# Substitutions in a nanobody against a DUF302 protein

The surface covered by this nanobody (VHH) takes in the target's N-terminal strand, its C-terminal helix and nearby loops and helices. The target is a DUF302 domain-containing protein from the Bacteroidota/Chlorobiota group, possibly just one domain of it. Every structure and effect described here was computed, and none was measured.

Target sequence: MKYYINKIVNTDIETATNKITAELQKEGFGIVTQFDVHKALKEKMDLDFRPYRILGACNPPFALKSINAEDKIGTFLPCNVMLQEENGKTEIAIINPVAMMQSVENEEMKAIANEIALKLNSALSKV

Starting nanobody: QVQLVESGGGLVQAGGSLRLSCAASGYTSSIDIYGWFRQAPGKEREGVAAMYTDDGTTLYADSVKGRFTISRDKGKNTVYLQMDSLKPEDTATYYCAALVYGGYDGGYDHWGQGTQVTVSS

Predicted complex (target, then binder):
């Protein structure tokens, strides 16, 4: 089991960001952070790097359930979405919470993660 | 190219059972996740059940836990959805889907044509 699920779309990174954001919103996830790694690398190191974006997605009811079940689970939050553009296409990868829970000895938290994973799979399947 | 064909839908009374089948063909060894989705008229398509092919881990929506079971026959490349204790709220078109990690070209994120399940009260 990989730590991510992913899909490649025939669009640029901005179009792909808008599409995955819209599908995540239908599942109750809002984007709370955005980090453009390629811009930071250019600014801090004068390095040219491909467009590489990290979004933080949060579903507040699930975040609350998760923190109540496992108080340090915040080290895995928010659900990260990665986008990278190469050769005129964009790859979208989303964290796989099921894989992350293998290090967490808490069955209630694993059940919550399974629900989250199904919703993330559904959102990605629609882009 | 992966092809998915669903069967087993129909009309059933509340409390009844149905078993959906999804026959997969083509490059099925590359499939990482099999899933069942459903869409009722006027509603968004929702995930119902999924199975990871590498370790057999199963996922279920809360609305179907304890009533639906996803299973797989590796020898026949067939995925099943056993639906028990059916409710009118389960009425929808049910789709089989296959997810391939790395999703290059449209052939790796495949959907079946759907099969109708109607549960009468």
């Amino acid at each position: 089991m990989k730590y991510y699920i992913n899909k490649i779309v025939n669009t640029d990174i901005e179009t792909a960001t808008n599409k995955i954001t819209a599908e995540l919103q239908k599942e109750g996830f809002g984007i709370v952070t955005q980090f453009d790694v390629h811009k930071a690398l250019k600014e801090k190191m004068d390095l040219d790097f491909r467009p590489y974006r990290i979004l933080g997605a949060c579903n507040p009811p699930f975040a609350l359930k998760s923190i109540n079940a496992e108080d340090k689970i915040g080290t895995f939050l928010p659900c990260n979405v990665m986008l990278q553009e190469e050769n005129g296409k964009t790859e979208i990868a989303i964290i796989n919470p099921v894989a992350m829970m293998q290090s967490v000895e808490n069955e209630e938290m694993k059940a919550i993660a399974n629900e989250i994973a199904l919703k993330l799979n559904s959102a990605l399947s629609k882009v | 190219q992966v092809q998915l064909v669903e069967s087993g839908g129909g009309l059933v009374q509340a409390g009844g059972s149905l078993r959906l089948s999804c026959a997969a063909s083509g490059y099925t060894s590359s499939i990482d996740i099999y899933g069942w989705f459903r869409q009722a008229p006027g509603k968004e398509r929702e995930g119902v059940a999924a199975m990871y092919t590498d370790d057999g881990t199963t996922l279920y929506a809360d609305s179907v836990k304890g009533r639906f079971t996803i299973s797989r026959d590796k020898g026949k490349n067939t995925v099943y959805l056993q639906m028990d204790s059916l409710k009118p709220e389960d009425t929808a078109t049910y789709y089989c889907a296959a997810l391939v990690y790395g999703g290059y070209d449209g052939g790796y994120d495949h959907w079946g044509q759907g099969t109708q399940v109607t549960v009468s009260s």

Numbering runs sequentially along each chain, with no antibody scheme. Substitutions are always in the nanobody, and each mutant was compared with the baseline, the best design up to that point. The first baseline was the starting nanobody, which the model could not place reliably on the target.

## 1. L59→F and Y101→F

Predicted binding was weaker with L59→F in CDR2 and Y101→F in CDR3. One added an aromatic ring and the other removed a hydroxyl, but neither baseline nor mutant had a dependable pose to explain the result.

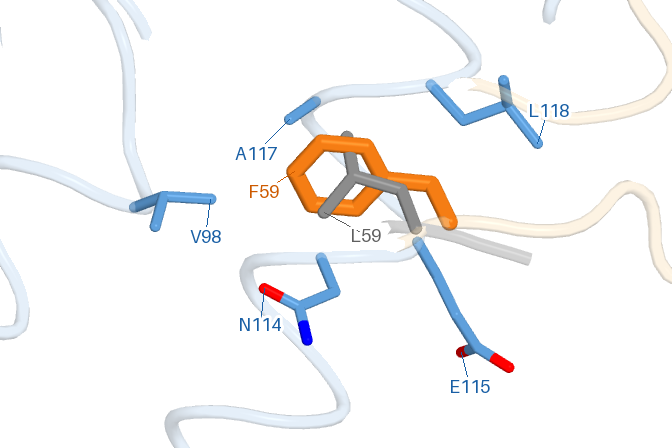
L59→F with target V98, N114 and L118, showing the old side chain in gray, the new in orange and the target's residues in blue. Only one of the repeated predictions is pictured each time, with dashes for its possible hydrogen bonds; the discussion ignores those that don't recur across predictions.

## 2. L59→W

L59→W alone made the nanobody less likely to bind, by the model. Its placement remained uncertain, so a poor fit for the larger ring is only a guess.

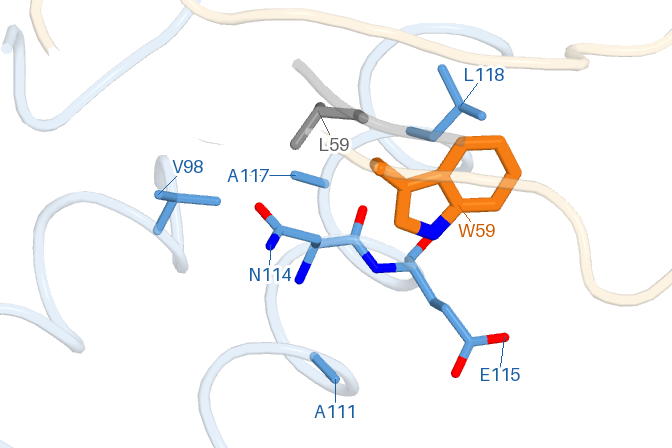
L59→W with target V98, N114, A117 and L118.

## 3. L99→V

Shortening a CDR3 side chain with L99→V lowered predicted affinity. Valine offers less hydrophobic surface than leucine, though there was again no trustworthy pose in which to trace the effect.

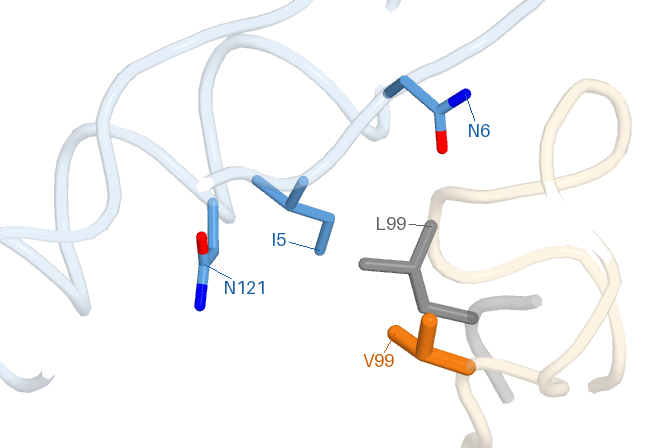
L99→V with target I5, N6 and N121.

## 4. Y104→R

With Y104→R in CDR3, the modelled interaction got stronger. A well-defined pose emerged, in which the arginine formed a salt bridge with target E86. A positive charge, which tyrosine lacked, may have helped locate the loop. This mutant became the baseline.

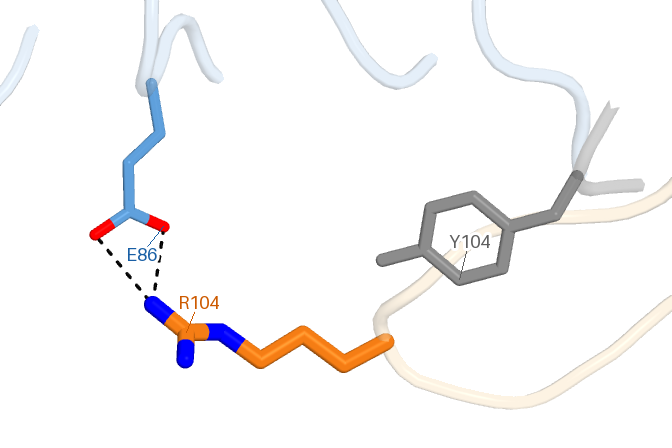
Y104→R with target E86, the old binder laid onto the new pose.

## 5. I31→T and I33→M

The CDR1 pair I31→T and I33→M raised predicted affinity. Position 31 had no lasting target contact either way, but the longer, flexible M33 rested against target N121, which isoleucine had only grazed.

Elsewhere, nanobody D32 gained a salt bridge with target K2, R45 hydrogen-bonded to the backbone of target S125, and Y52 settled against target V98. Nanobody T57 left target M1, and the R104 salt bridge disappeared. Neither substitution was tested alone, and both were carried forward.

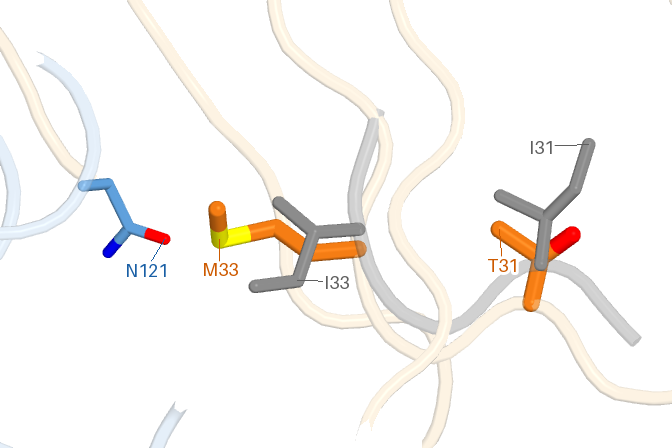
I33→M and I31→T with target N121.

## 6. Y52→R and Y108→F

Combining Y52→R in CDR2 with Y108→F in CDR3 made predicted binding much weaker, and the pose became unreliable. Y52 had lain against target M1 and V98 and hydrogen-bonded to target N96, whereas Y108 had no steady contact. Putting a charge beside those hydrophobic residues was the likelier cause, though it was not isolated.

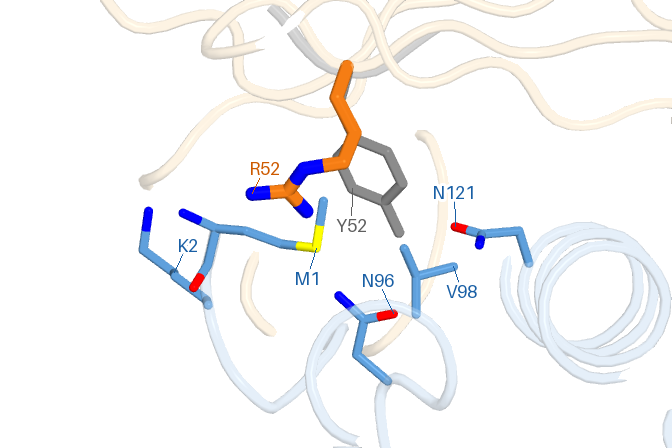
Y52→R with target M1, N96 and V98, the mutant laid onto the earlier design's pose.

## 7. D54→I

The model rated D54→I, in CDR2, less likely to bind. Isoleucine still leaned on target M1 but could not keep the aspartate's hydrogen bond to that residue's backbone, which probably mattered. The bridge from nanobody R104 to target E86 returned without making up the difference.

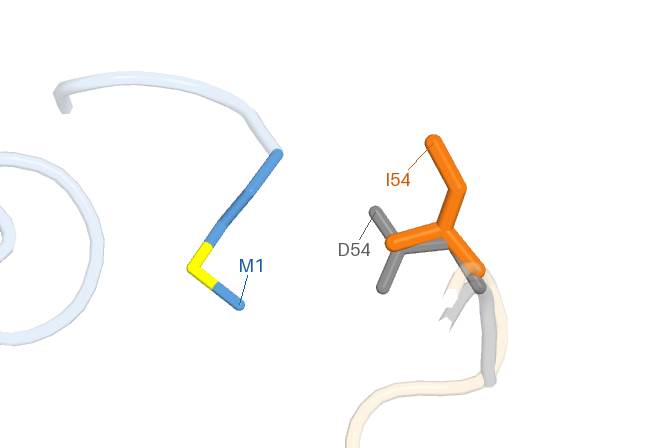
D54→I with target M1.

## 8. D54→Q and Y101→A

Predicted affinity fell sharply for D54→Q with Y101→A, and no clear pose remained. Besides altering the hydrogen-bond partner of target M1, the pair removed a ring that had touched target K2 and I5 and hydrogen-bonded to target N121. The backbone of Y101 had also bonded to K2. Either substitution could have contributed.

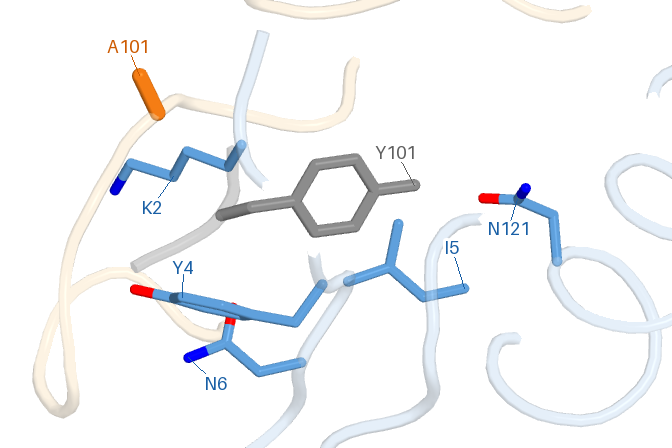
Y101→A with target K2, I5 and N121.

## 9. Y52→V

Y52→V on its own greatly weakened the modelled interaction, leaving the nanobody's position uncertain. Valine could neither hydrogen-bond to target N96 nor match the ring's coverage of target M1 and V98. Hydrophobicity alone, it seemed, was not enough here.

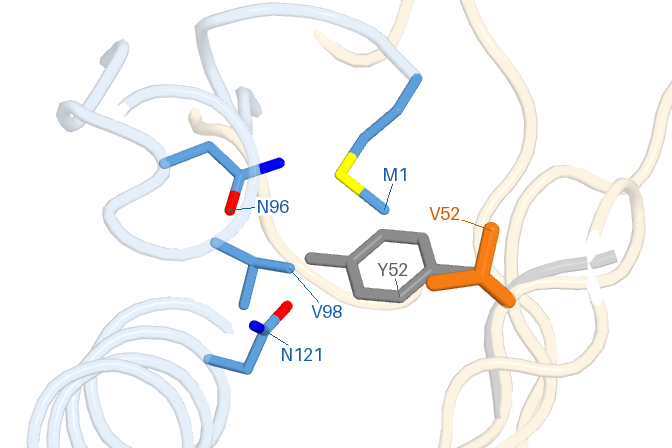
Y52→V with target M1, N96 and V98, the mutant laid onto the earlier design's pose.

## 10. L99→F

L99→F made the nanobody far more likely to bind, by the model. Leucine had brushed target N121, and phenylalanine brushed both N121 and S125. Meanwhile, nanobody G47 lost its backbone hydrogen bond to target S122, and Y52 drew away from target V98.

These contacts did not explain so large a gain. Since valine had done worse, a bulkier side chain may have supported CDR3 better. The mutant became the baseline.

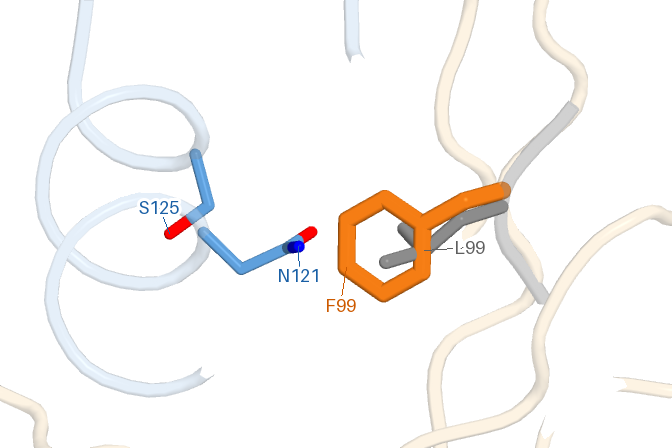
L99→F with target N121 and S125.

## 11. D54→K and L59→G

D54→K together with L59→G gave weaker predicted binding. Lysine lost the hydrogen bond to target M1 and hardly met it. Glycine gave up leucine's packing against target N114 and L118, keeping only a glancing contact with N114.

The nanobody gained backbone hydrogen bonds from T58 and D62 to target N114 and E115, and Y52 regained target V98. However, framework E44 lost its salt bridge to target K26, along with an unfavorable approach to target E23, and R45 lost its backbone bond to target K126. With so much rearranged, neither substitution could be singled out.

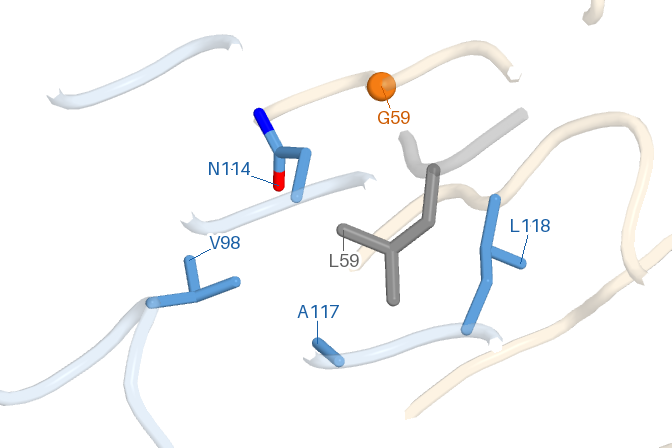
L59→G with target V98, N114 and L118.

## 12. A50→F and G102→V

The modelled interaction got much weaker with A50→F in CDR2 and G102→V in CDR3, and the pose was no longer dependable. A50 had just reached target L118, while the backbone of G102 had hydrogen-bonded to target N6. Both substitutions added bulk, so either might have caused crowding.

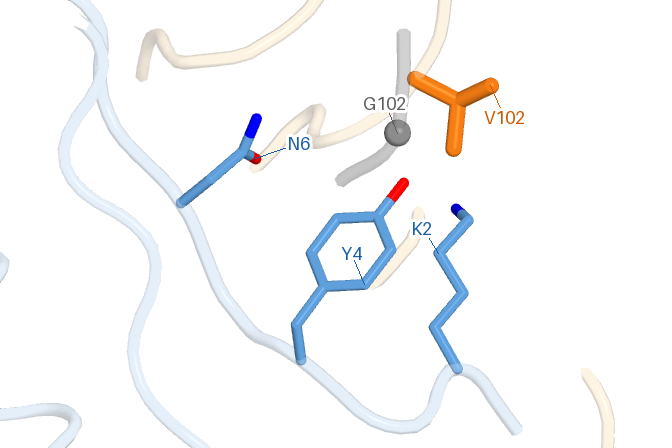
G102→V with target K2, Y4 and N6.

## 13. Y52→R and D54→S

Y52→R paired with D54→S left predicted affinity far lower, with no reliable placement. The original residues had both rested on target M1, with Y52 hydrogen-bonding to target N96 and D54 to the M1 backbone. Changing both probably undid CDR2's hold on the target's N-terminus.

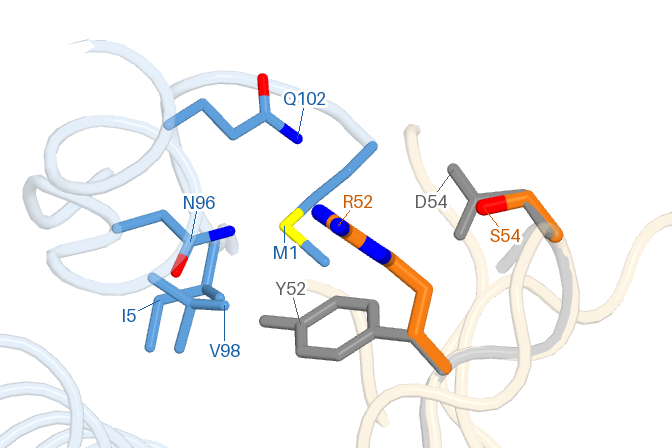
Y52→R and D54→S with target M1, N96 and V98, the mutant laid onto the earlier design's pose.

## 14. Y52→A and L59→F

A mutant carrying Y52→A and L59→F was much less likely to bind, by the model. Alanine scarcely reached target M1 and lost the hydrogen bond to target N96. F59 kept target N114 and L118 and added V98, and nanobody E44 moved away from the like-charged target E23. Given the result for Y52→V, losing the tyrosine probably outweighed these changes.

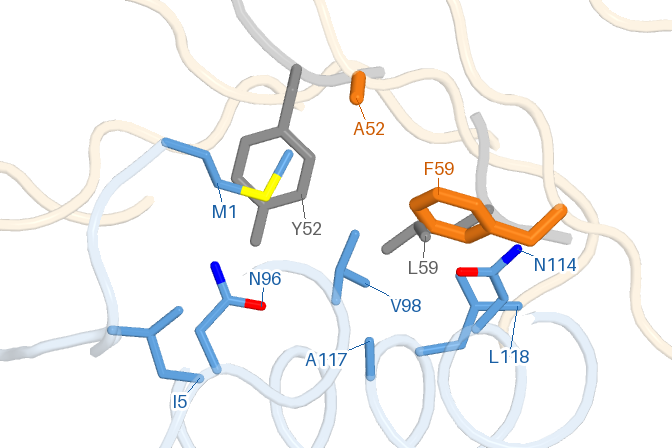
L59→F and Y52→A with target M1, N96, V98, N114 and L118.

## 15. Y101→F and G102→L

Predicted binding weakened greatly with Y101→F and G102→L. Phenylalanine stayed against target I5 but had no hydroxyl to bond with target N121. Leucine skimmed target K2, and the backbone bond to target N6 was gone.

Nanobody M33 also left N121. New contacts, from R45 to target S122, L59 to target V98 and R104 to target E86, did not compensate. The two substitutions' effects could not be separated.

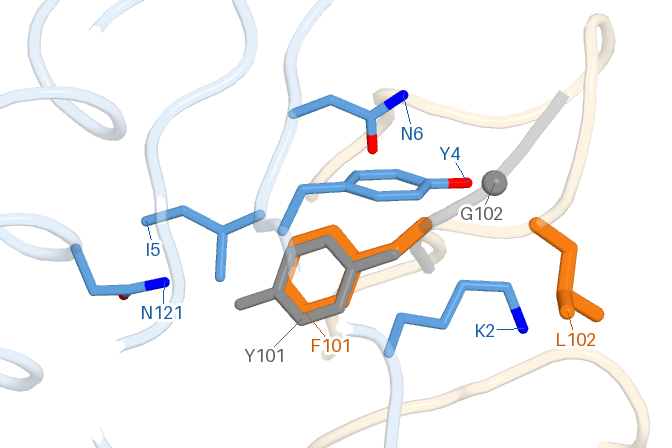
Y101→F and G102→L with target K2, I5, N6 and N121.

## 16. D105→T

D105→T in CDR3 left predicted affinity essentially unchanged. Neither side chain made a lasting target contact, which may be why removing the charge mattered little. The baseline was kept.

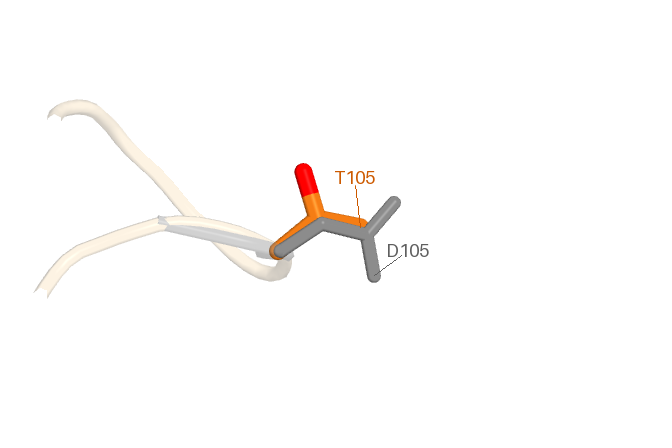
D105→T, with no target residue close enough to be drawn.

## 17. G102→D

By the model, G102→D made binding far less likely. Aspartate kept the backbone bond to target N6, lay against target K2 and Y4, and hydrogen-bonded to Y4, but it also brought a negative charge close to target E91. Repulsion may have contributed. Yet mutants with uncharged valine or leucine here had also fared badly, albeit alongside other substitutions, suggesting a need for glycine's small size or flexibility.

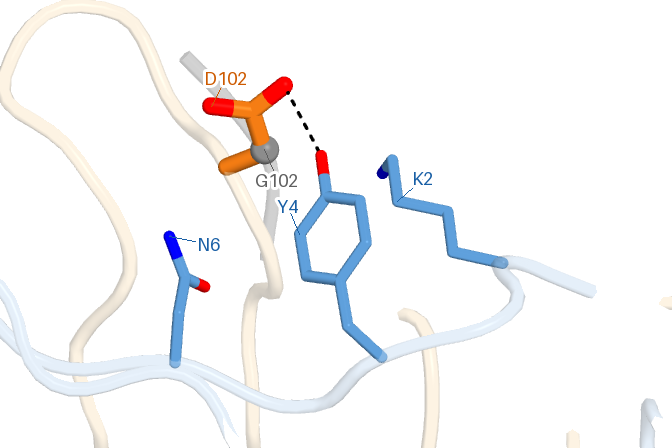
G102→D with target K2, Y4 and N6.

## 18. D55→T

The modelled interaction stayed about the same with D55→T in CDR2. Both side chains only grazed target M1, so this position appeared peripheral, unlike its neighbor D54. The substitution was not kept.

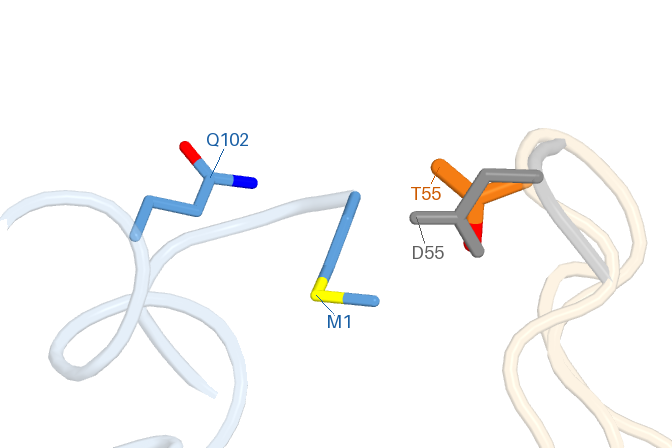
D55→T with target M1 and Q102.

## The best design and what this target favors

The best design was mutant 10, carrying I31→T, I33→M, L99→F and Y104→R. Its predicted binding was far stronger than that of the start, and its interface was modelled with confidence.

Final nanobody: QVQLVESGGGLVQAGGSLRLSCAASGYTSSTDMYGWFRQAPGKEREGVAAMYTDDGTTLYADSVKGRFTISRDKGKNTVYLQMDSLKPEDTATYYCAAFVYGGRDGGYDHWGQGTQVTVSS

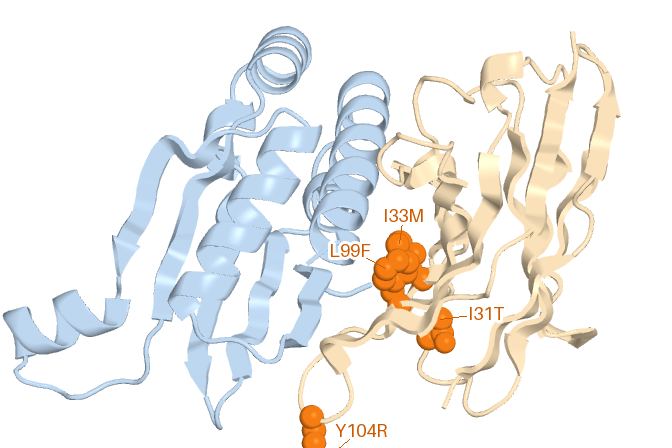
The whole final complex, with the target pale blue, the nanobody pale orange and the side chains that differ from the start as orange spheres.

At the target's N-terminal end, the predictions favored tyrosine at nanobody position 52, covering target M1 and bonding to target N96, and a hydrogen-bonding aspartate at 54. Along the first strand they favored glycine at 102. Nanobody Y101 linked target I5 and N121, though it was never changed alone. Acidic D32 and D109 paired with target K2 and K7, and G107 bonded backbone to backbone with target I8.

Along the C-terminal helix, the favored design had a large aromatic at 99, methionine at 33 against target N121, and leucine at 59 against target N114 and L118. Framework F37, E44, R45 and W111 added contacts that no substitution tested. Arginine was preferred to tyrosine at 104, although its salt bridge did not persist, while 55 and 105 tolerated threonine.

The predictions argued against replacing Y52, giving position 102 a side chain, shrinking 99, enlarging 59 to tryptophan or trading the hydrogen bond at 54 for hydrophobic contact.